# Fitting an antibody to a sensor histidine kinase

The surface covered in this example is a stretch of beta strands and adjoining loops on a sensor histidine kinase from an unclassified Treponema. The strands mix hydrophobic and charged side chains, while the loops are rich in glycine.

Target, possibly a single domain: MSYNLAPPDITKNTFASLIANLCTEFKEKSRIDFRISVLEGTDSSFLSEDEALNLYRIVQESFTNVLKHAGAGEVVTLIRNANGSEEKGLYIFISDDGKGFDAEKIDSKNHFGLKGMKKRADLIGAKFTVNSICGDGTQISIFKSAI

Starting antibody Fv: VH: EVQLQESGPSLVKPSQTLSLTCSVTGDLKKSYYWSWIRKFPGNKLEYMGYIQNEKKSYYHPSLKSRISITRDTSKNQYYLQLNSVTTEDTATYYCASNKRPVWGAGTTVTVSS VL: DIVLTQSPATLSVTPGDSVSLSCRASQSVFFFYHWYQQKSHESPRLLIKYDFFPVSGIPSRFSGSGSGTDFTLSINSVETEDFGMYFCQQYQKKPGTFGGGTKLEIK

All structures and outcomes here come from computation, and none has been tested in the laboratory. Residues are numbered sequentially along each chain. The starting design, initially the best design so far, has no reliable placement on the target.

## Mutant 1

Heavy-chain Glu54 to Asn and light-chain Phe52 to Gly alter residues whose contacts are unknown. The pair is predicted to diminish binding. Placement remains uncertain, so contacts cannot explain why.

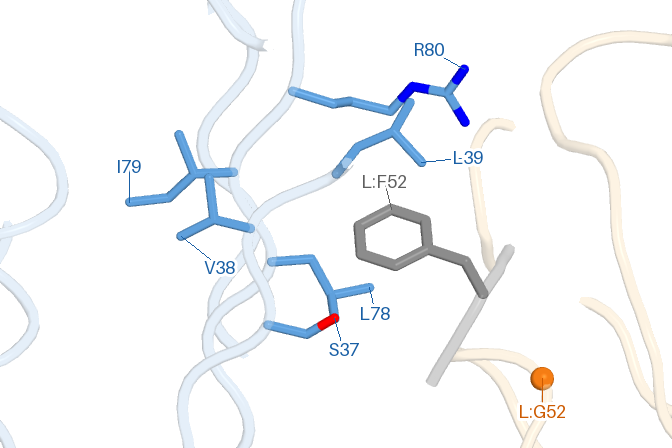
Light-chain Phe52 to Gly is shown near target Leu39, Leu78 and Arg80, with the old side chain gray, the new one orange and target residues blue. In every panel, a dashed line is a polar contact in that particular model; a bond that most other predictions lack is treated as absent in the text.

## Mutant 2

Light-chain Tyr50 to Trp and Phe52 to Gln enlarge one aromatic and make another polar; neither has established partners. These edits are predicted to diminish binding, and no dependable interface emerges.

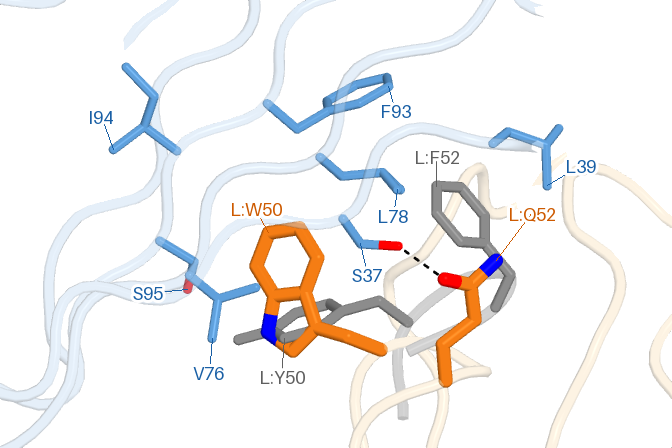
Light-chain Tyr50 to Trp and Phe52 to Gln appear with target Leu39, Leu78 and Phe93.

## Mutant 3

Light-chain Tyr50 to Val removes a ring and Phe53 to Tyr adds a hydroxyl, both at sites with undefined contacts. The combination is predicted to diminish binding, for reasons the unsettled model cannot reveal.

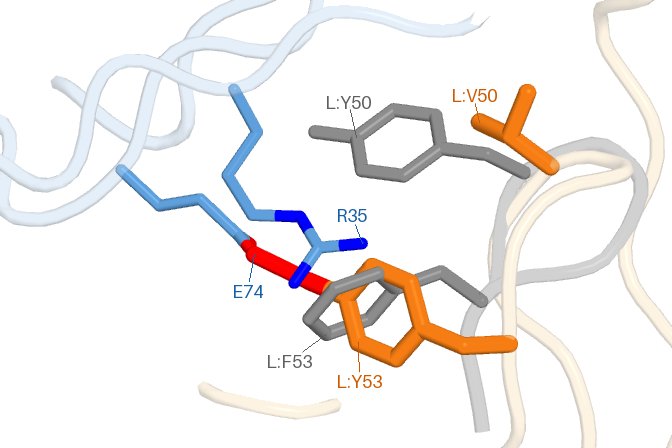
Light-chain Tyr50 to Val and Phe53 to Tyr are overlaid on the new pose near target Arg35 and Glu74.

## Mutant 4

Heavy-chain Tyr32 to Arg and light-chain Phe53 to Ala replace two rings of unknown role. Predicted binding diminishes, and the antibody's position stays doubtful.

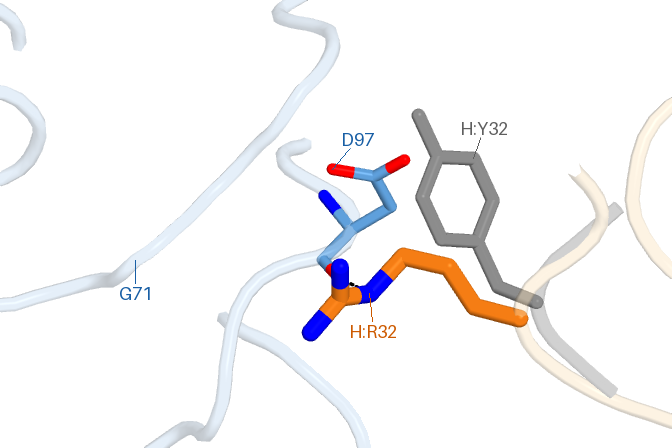
Heavy-chain Tyr32 to Arg is overlaid on the new pose near target Gly71 and Asp97.

## Mutant 5

Heavy-chain Tyr33 to His and light-chain Tyr50 to Asn put smaller polar groups in place of tyrosines with unassigned contacts. This is predicted to diminish binding, without a clear structural cause.

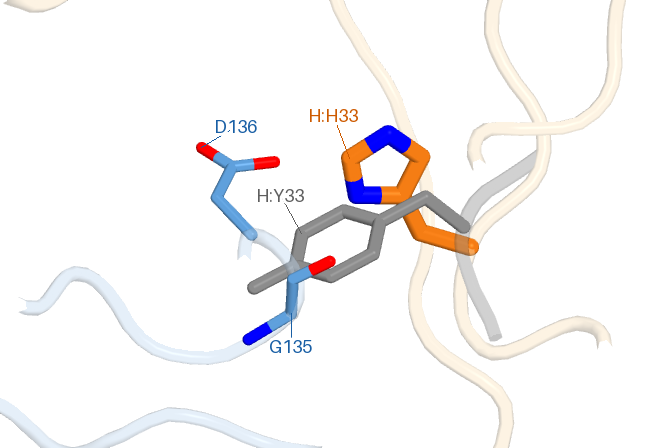
Heavy-chain Tyr33 to His is overlaid on the new pose near target Gly135 and Asp136.

## Mutant 6

Light-chain Tyr50 to Ser and Asp51 to Ser remove a ring and a charge whose partners are undetermined. The mutant is predicted to diminish binding and yields no interpretable contacts.

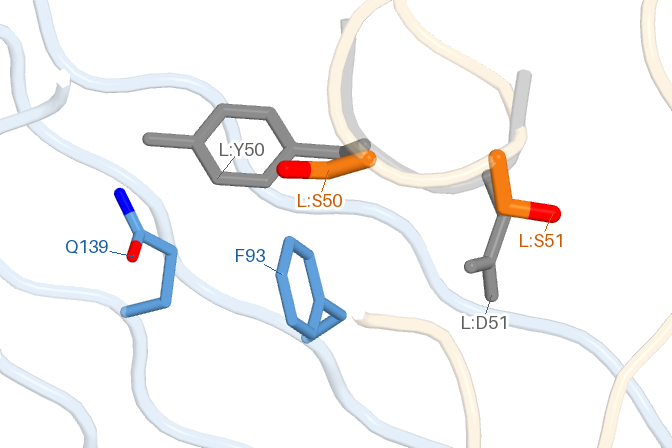
Light-chain Tyr50 to Ser and Asp51 to Ser are overlaid on the new pose near target Phe93 and Gln139.

## Mutant 7

Light-chain Phe32 to Leu and Tyr50 to Met exchange aromatics of uncertain placement for flexible hydrophobic side chains. The exchange is predicted to diminish binding. Hydrophobicity alone may be insufficient, though no reliable geometry tests that idea.

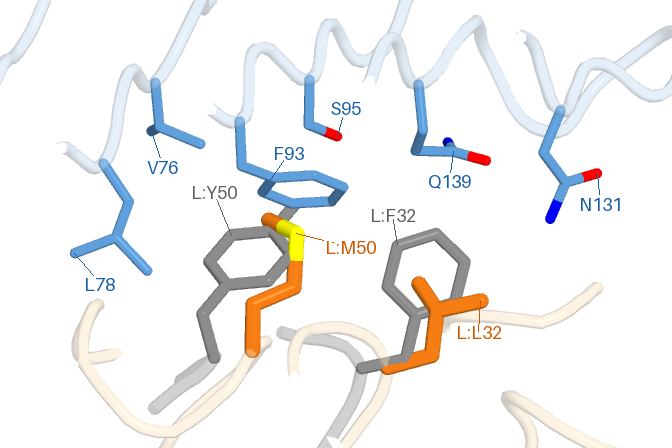
Light-chain Phe32 to Leu and Tyr50 to Met appear with target Leu78, Phe93 and Gln139.

## Mutant 8

Heavy-chain Lys30 to Ser accompanies light-chain Tyr50 to His, with the original contacts unresolved. Together they are predicted to diminish binding; the complex is too uncertain to interpret.

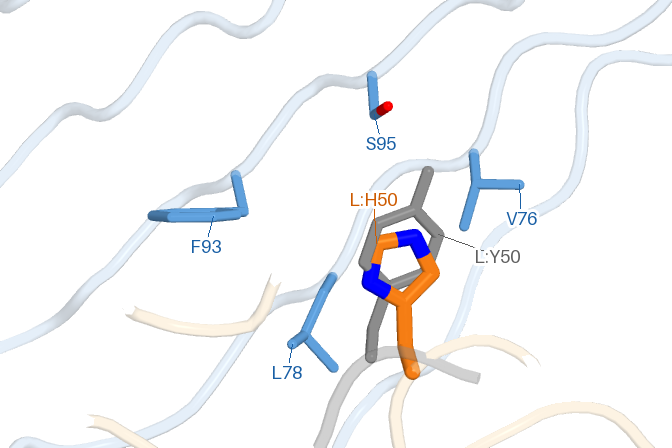
Light-chain Tyr50 to His appears with target Val76, Leu78, Phe93 and Ser95.

## Mutant 9

Heavy-chain Tyr32 to Asp and Glu54 to Gln move a negative charge between sites with no known partners. Predicted binding is essentially unchanged, so the starting design stays. Contacts can nevertheless be read: Asp32 rests against target Gly135 and hydrogen bonds to its backbone, while Gln54 finds no lasting partner.

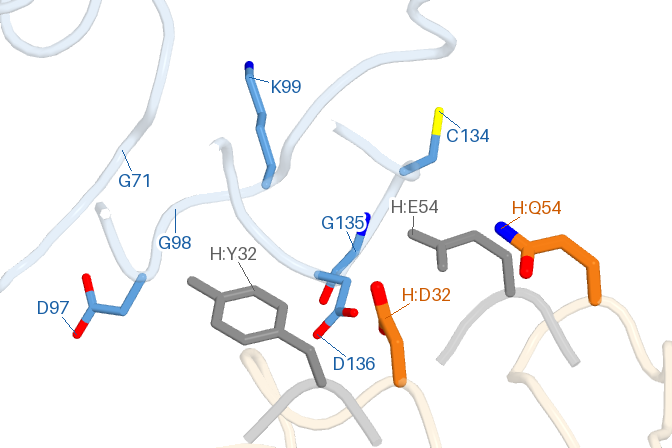
Heavy-chain Tyr32 to Asp and Glu54 to Gln appear with target Lys99, Gly135 and Asp136.

## Mutant 10

Heavy-chain Tyr32 to Asp now joins light-chain Tyr91 to Pro, again without trustworthy starting contacts. This pairing is predicted to diminish binding and leaves placement unclear. The difference from mutant 9 could reflect either the proline or the retained heavy-chain Glu54.

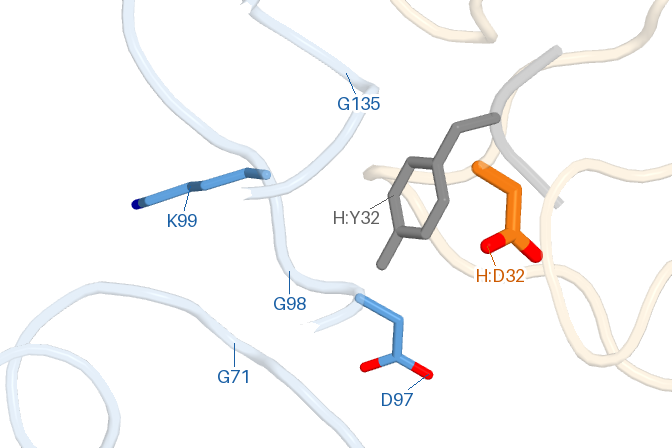
Heavy-chain Tyr32 to Asp appears with target Gly71, Lys99 and Gly135.

## Mutant 11

Heavy-chain Arg100 to Leu and light-chain Tyr50 to Thr shorten two side chains with undefined contacts. They are predicted to diminish binding, and the interface stays unresolved. These repeated losses suggest that light-chain Tyr50 matters, although it never changes alone.

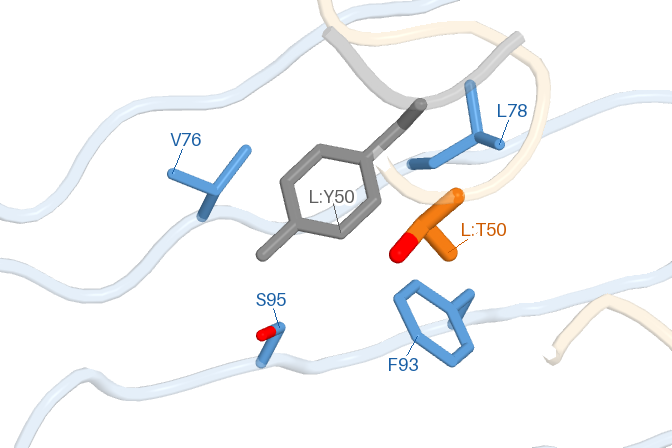
Light-chain Tyr50 to Thr appears with target Val76, Leu78, Phe93 and Ser95.

## Mutant 12

Heavy-chain Lys99 to Arg and light-chain Tyr91 to Leu alter each chain's third binding loop, where the original contacts are unknown. The pair is predicted to boost binding greatly and becomes the best design so far.

Arg99 forms a salt bridge with target Asp97, hydrogen bonds to the Gly71 backbone and lies against Ala72. Leu91 meets target Cys134. Arginine's broad guanidinium group may join acid and backbone more readily than lysine can, and leucine may fit where tyrosine is too bulky. Neither edit can be credited separately.

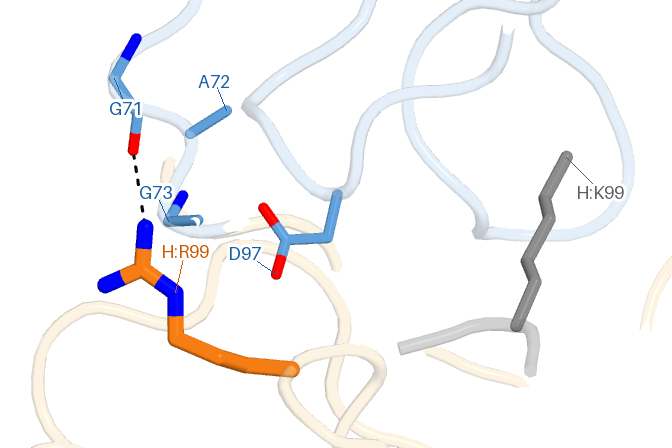
Heavy-chain Lys99 to Arg is overlaid on the new pose near target Gly71, Ala72 and Asp97.

## Mutant 13

Heavy-chain Lys56 to Tyr replaces a residue salt-bridged to target Asp102, and light-chain Phe30 to Ser replaces one without persistent contacts. The edits are predicted to boost binding, and both join the best design so far.

Tyr56 hydrogen bonds to the backbone of target Lys99 and Phe101 and rests against Phe101 and Asp102. Ser30 only grazes target Arg80 and Glu86. Elsewhere, heavy-chain Gln52 gains a hydrogen bond to the target Lys99 backbone, light-chain Tyr50 meets target Gln139, and the light-chain Pro54 backbone hydrogen bonds to target Arg35. This broader fit plausibly outweighs the lost salt bridge, though either edit may contribute.

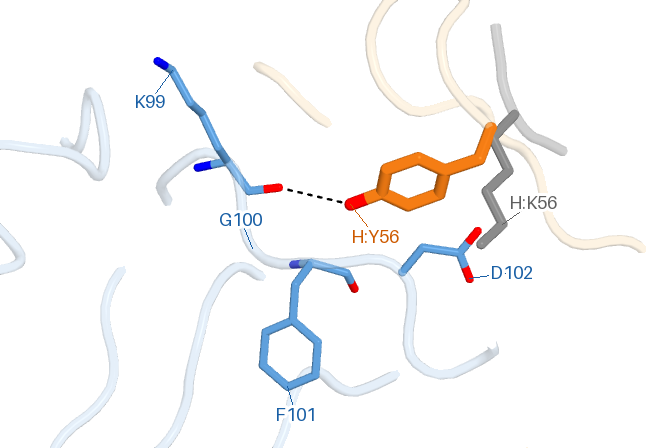
Heavy-chain Lys56 to Tyr appears with target Lys99, Phe101 and Asp102.

## Mutant 14

The edits are heavy-chain Tyr33 to Asn and Glu54 to Asp. Tyr33 packs against target Lys99, Gly135 and Asp136 and hydrogen bonds to the Lys99 backbone; Glu54 has no regular partner. The mutant is predicted to diminish binding sharply.

Asn33 hydrogen bonds to target Asp136, while Asp54 stays unengaged. Heavy-chain Gln52 trades its bond to target Lys99 for packing against Cys134 and Gly135, which heavy-chain Tyr50 loses. Asparagine is probably too short to span both target loops.

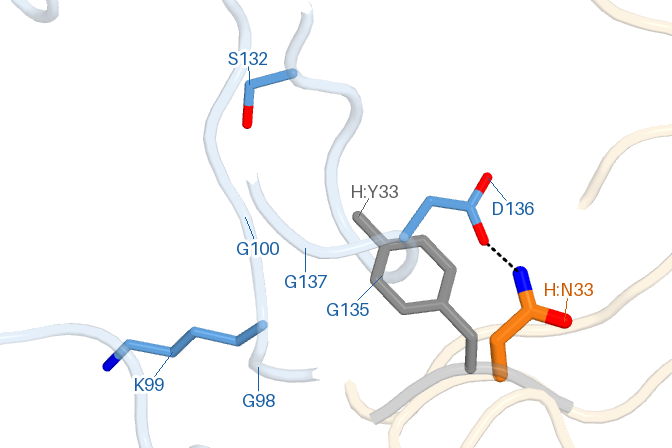
Heavy-chain Tyr33 to Asn appears with target Lys99, Gly135 and Asp136.

## Mutant 15

Heavy-chain Tyr33 to Ser and Tyr56 to Phe alter both tyrosines that hydrogen bond to the target Lys99 backbone. Predicted binding diminishes greatly.

Ser33 touches only target Gly135, Phe56 holds no consistent contact, and heavy-chain Asn98 loses its hydrogen bonds to target Asp97 and Asp136. The Tyr56 hydroxyl may anchor its ring, but losing Tyr33 could itself explain the decline.

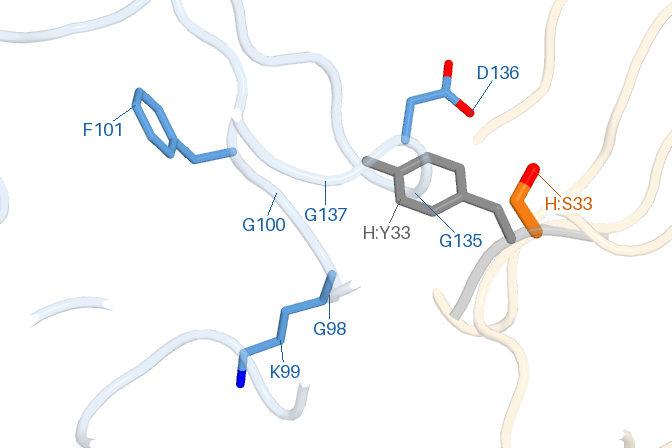
Heavy-chain Tyr33 to Ser appears with target Lys99, Gly135 and Asp136.

## Mutant 16

Heavy-chain Lys29 to Val and light-chain Gln92 to Tyr change residues without sustained target contacts. They are predicted to diminish binding severely.

Val29 remains unengaged and Tyr92 just brushes target Asn131. Meanwhile, heavy-chain Tyr32 loses target Gly71, and heavy-chain Tyr33 releases target Lys99. The edited residues' own contacts do not explain this; altered loop shapes might.

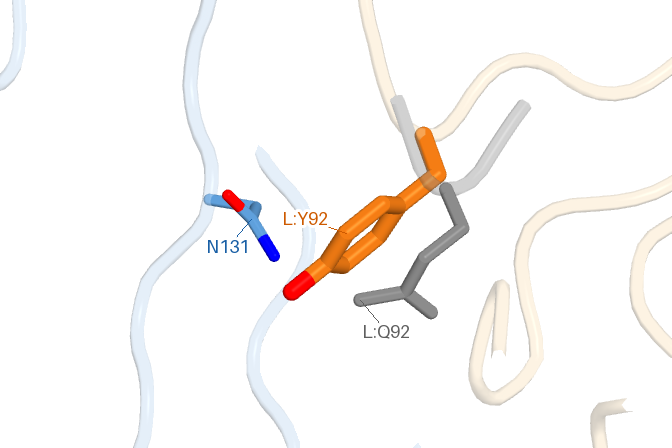
Light-chain Gln92 to Tyr appears with target Asn131.

## Mutant 17

Light-chain Phe52 to Met replaces a ring lying across target Ser37, Leu39, Leu78 and Arg80. Light-chain Gly96 to Lys adds a side chain where glycine scarcely reaches target Cys134. The pair is predicted to diminish binding greatly.

Met52 keeps only the two leucines. Lys96 packs against target Cys134, hydrogen bonds to its backbone and forms a salt bridge with Asp136, while heavy-chain Lys30 reaches target Gly71 and Ala72. However, heavy-chain Tyr56 loses target Phe101, and heavy-chain Asn98 loses its hydrogen bond to target Asp136. The new lysine may compete with existing interactions, while methionine covers less of the strands.

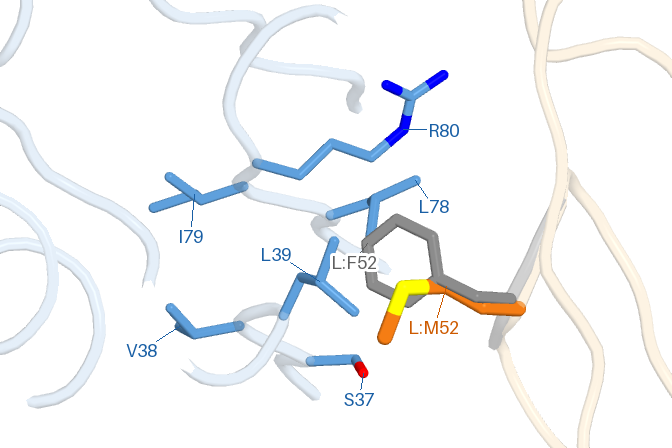
Light-chain Phe52 to Met appears with target Ser37, Leu39, Leu78 and Arg80.

## What the target wants

The best design overall is mutant 13, which carries heavy-chain Lys56 to Tyr and Lys99 to Arg with light-chain Phe30 to Ser and Tyr91 to Leu. It is predicted to bind far better than the start, through a confidently modelled interface.

Final design: VH: EVQLQESGPSLVKPSQTLSLTCSVTGDLKKSYYWSWIRKFPGNKLEYMGYIQNEKYSYYHPSLKSRISITRDTSKNQYYLQLNSVTTEDTATYYCASNRRPVWGAGTTVTVSS VL: DIVLTQSPATLSVTPGDSVSLSCRASQSVSFFYHWYQQKSHESPRLLIKYDFFPVSGIPSRFSGSGSGTDFTLSINSVETEDFGMYFCQQLQKKPGTFGGGTKLEIK

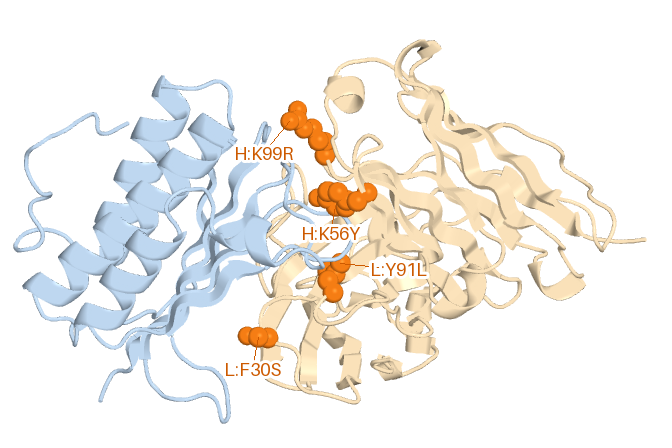
The whole final complex shows the target in pale blue and the binder in pale orange, with side chains that differ from the start as orange spheres.

On the strands, the predictions favor light-chain aromatics. Phe31, Phe32, Tyr50, Phe52 and Phe53 cover the patch around target Val76, Leu78 and Phe93, and Tyr50 also hydrogen bonds to target Asp136 and Gln139. Complementary charges accompany them, with light-chain Lys49 and Asp51 pairing with target Glu74 and Arg80, respectively.

On the loops, they favor heavy-chain side chains that hydrogen bond to backbone: Tyr33, Gln52 and Tyr56 at target Lys99, Asn98 at target Asp97, and Arg99 at target Gly71, the only contact that arginine retains in the final model. Light-chain Leu91 supplies a compact hydrophobic group against target Ile133 and Cys134.

Although all the evidence comes from paired edits, the predictions argue against shrinking heavy-chain Tyr33, replacing light-chain Tyr50, Phe52 or Phe53, or adding bulk at light-chain positions 92 and 96. They favor keeping the backbone hydrogen bonds and aromatic packing intact over gaining a salt bridge at their expense.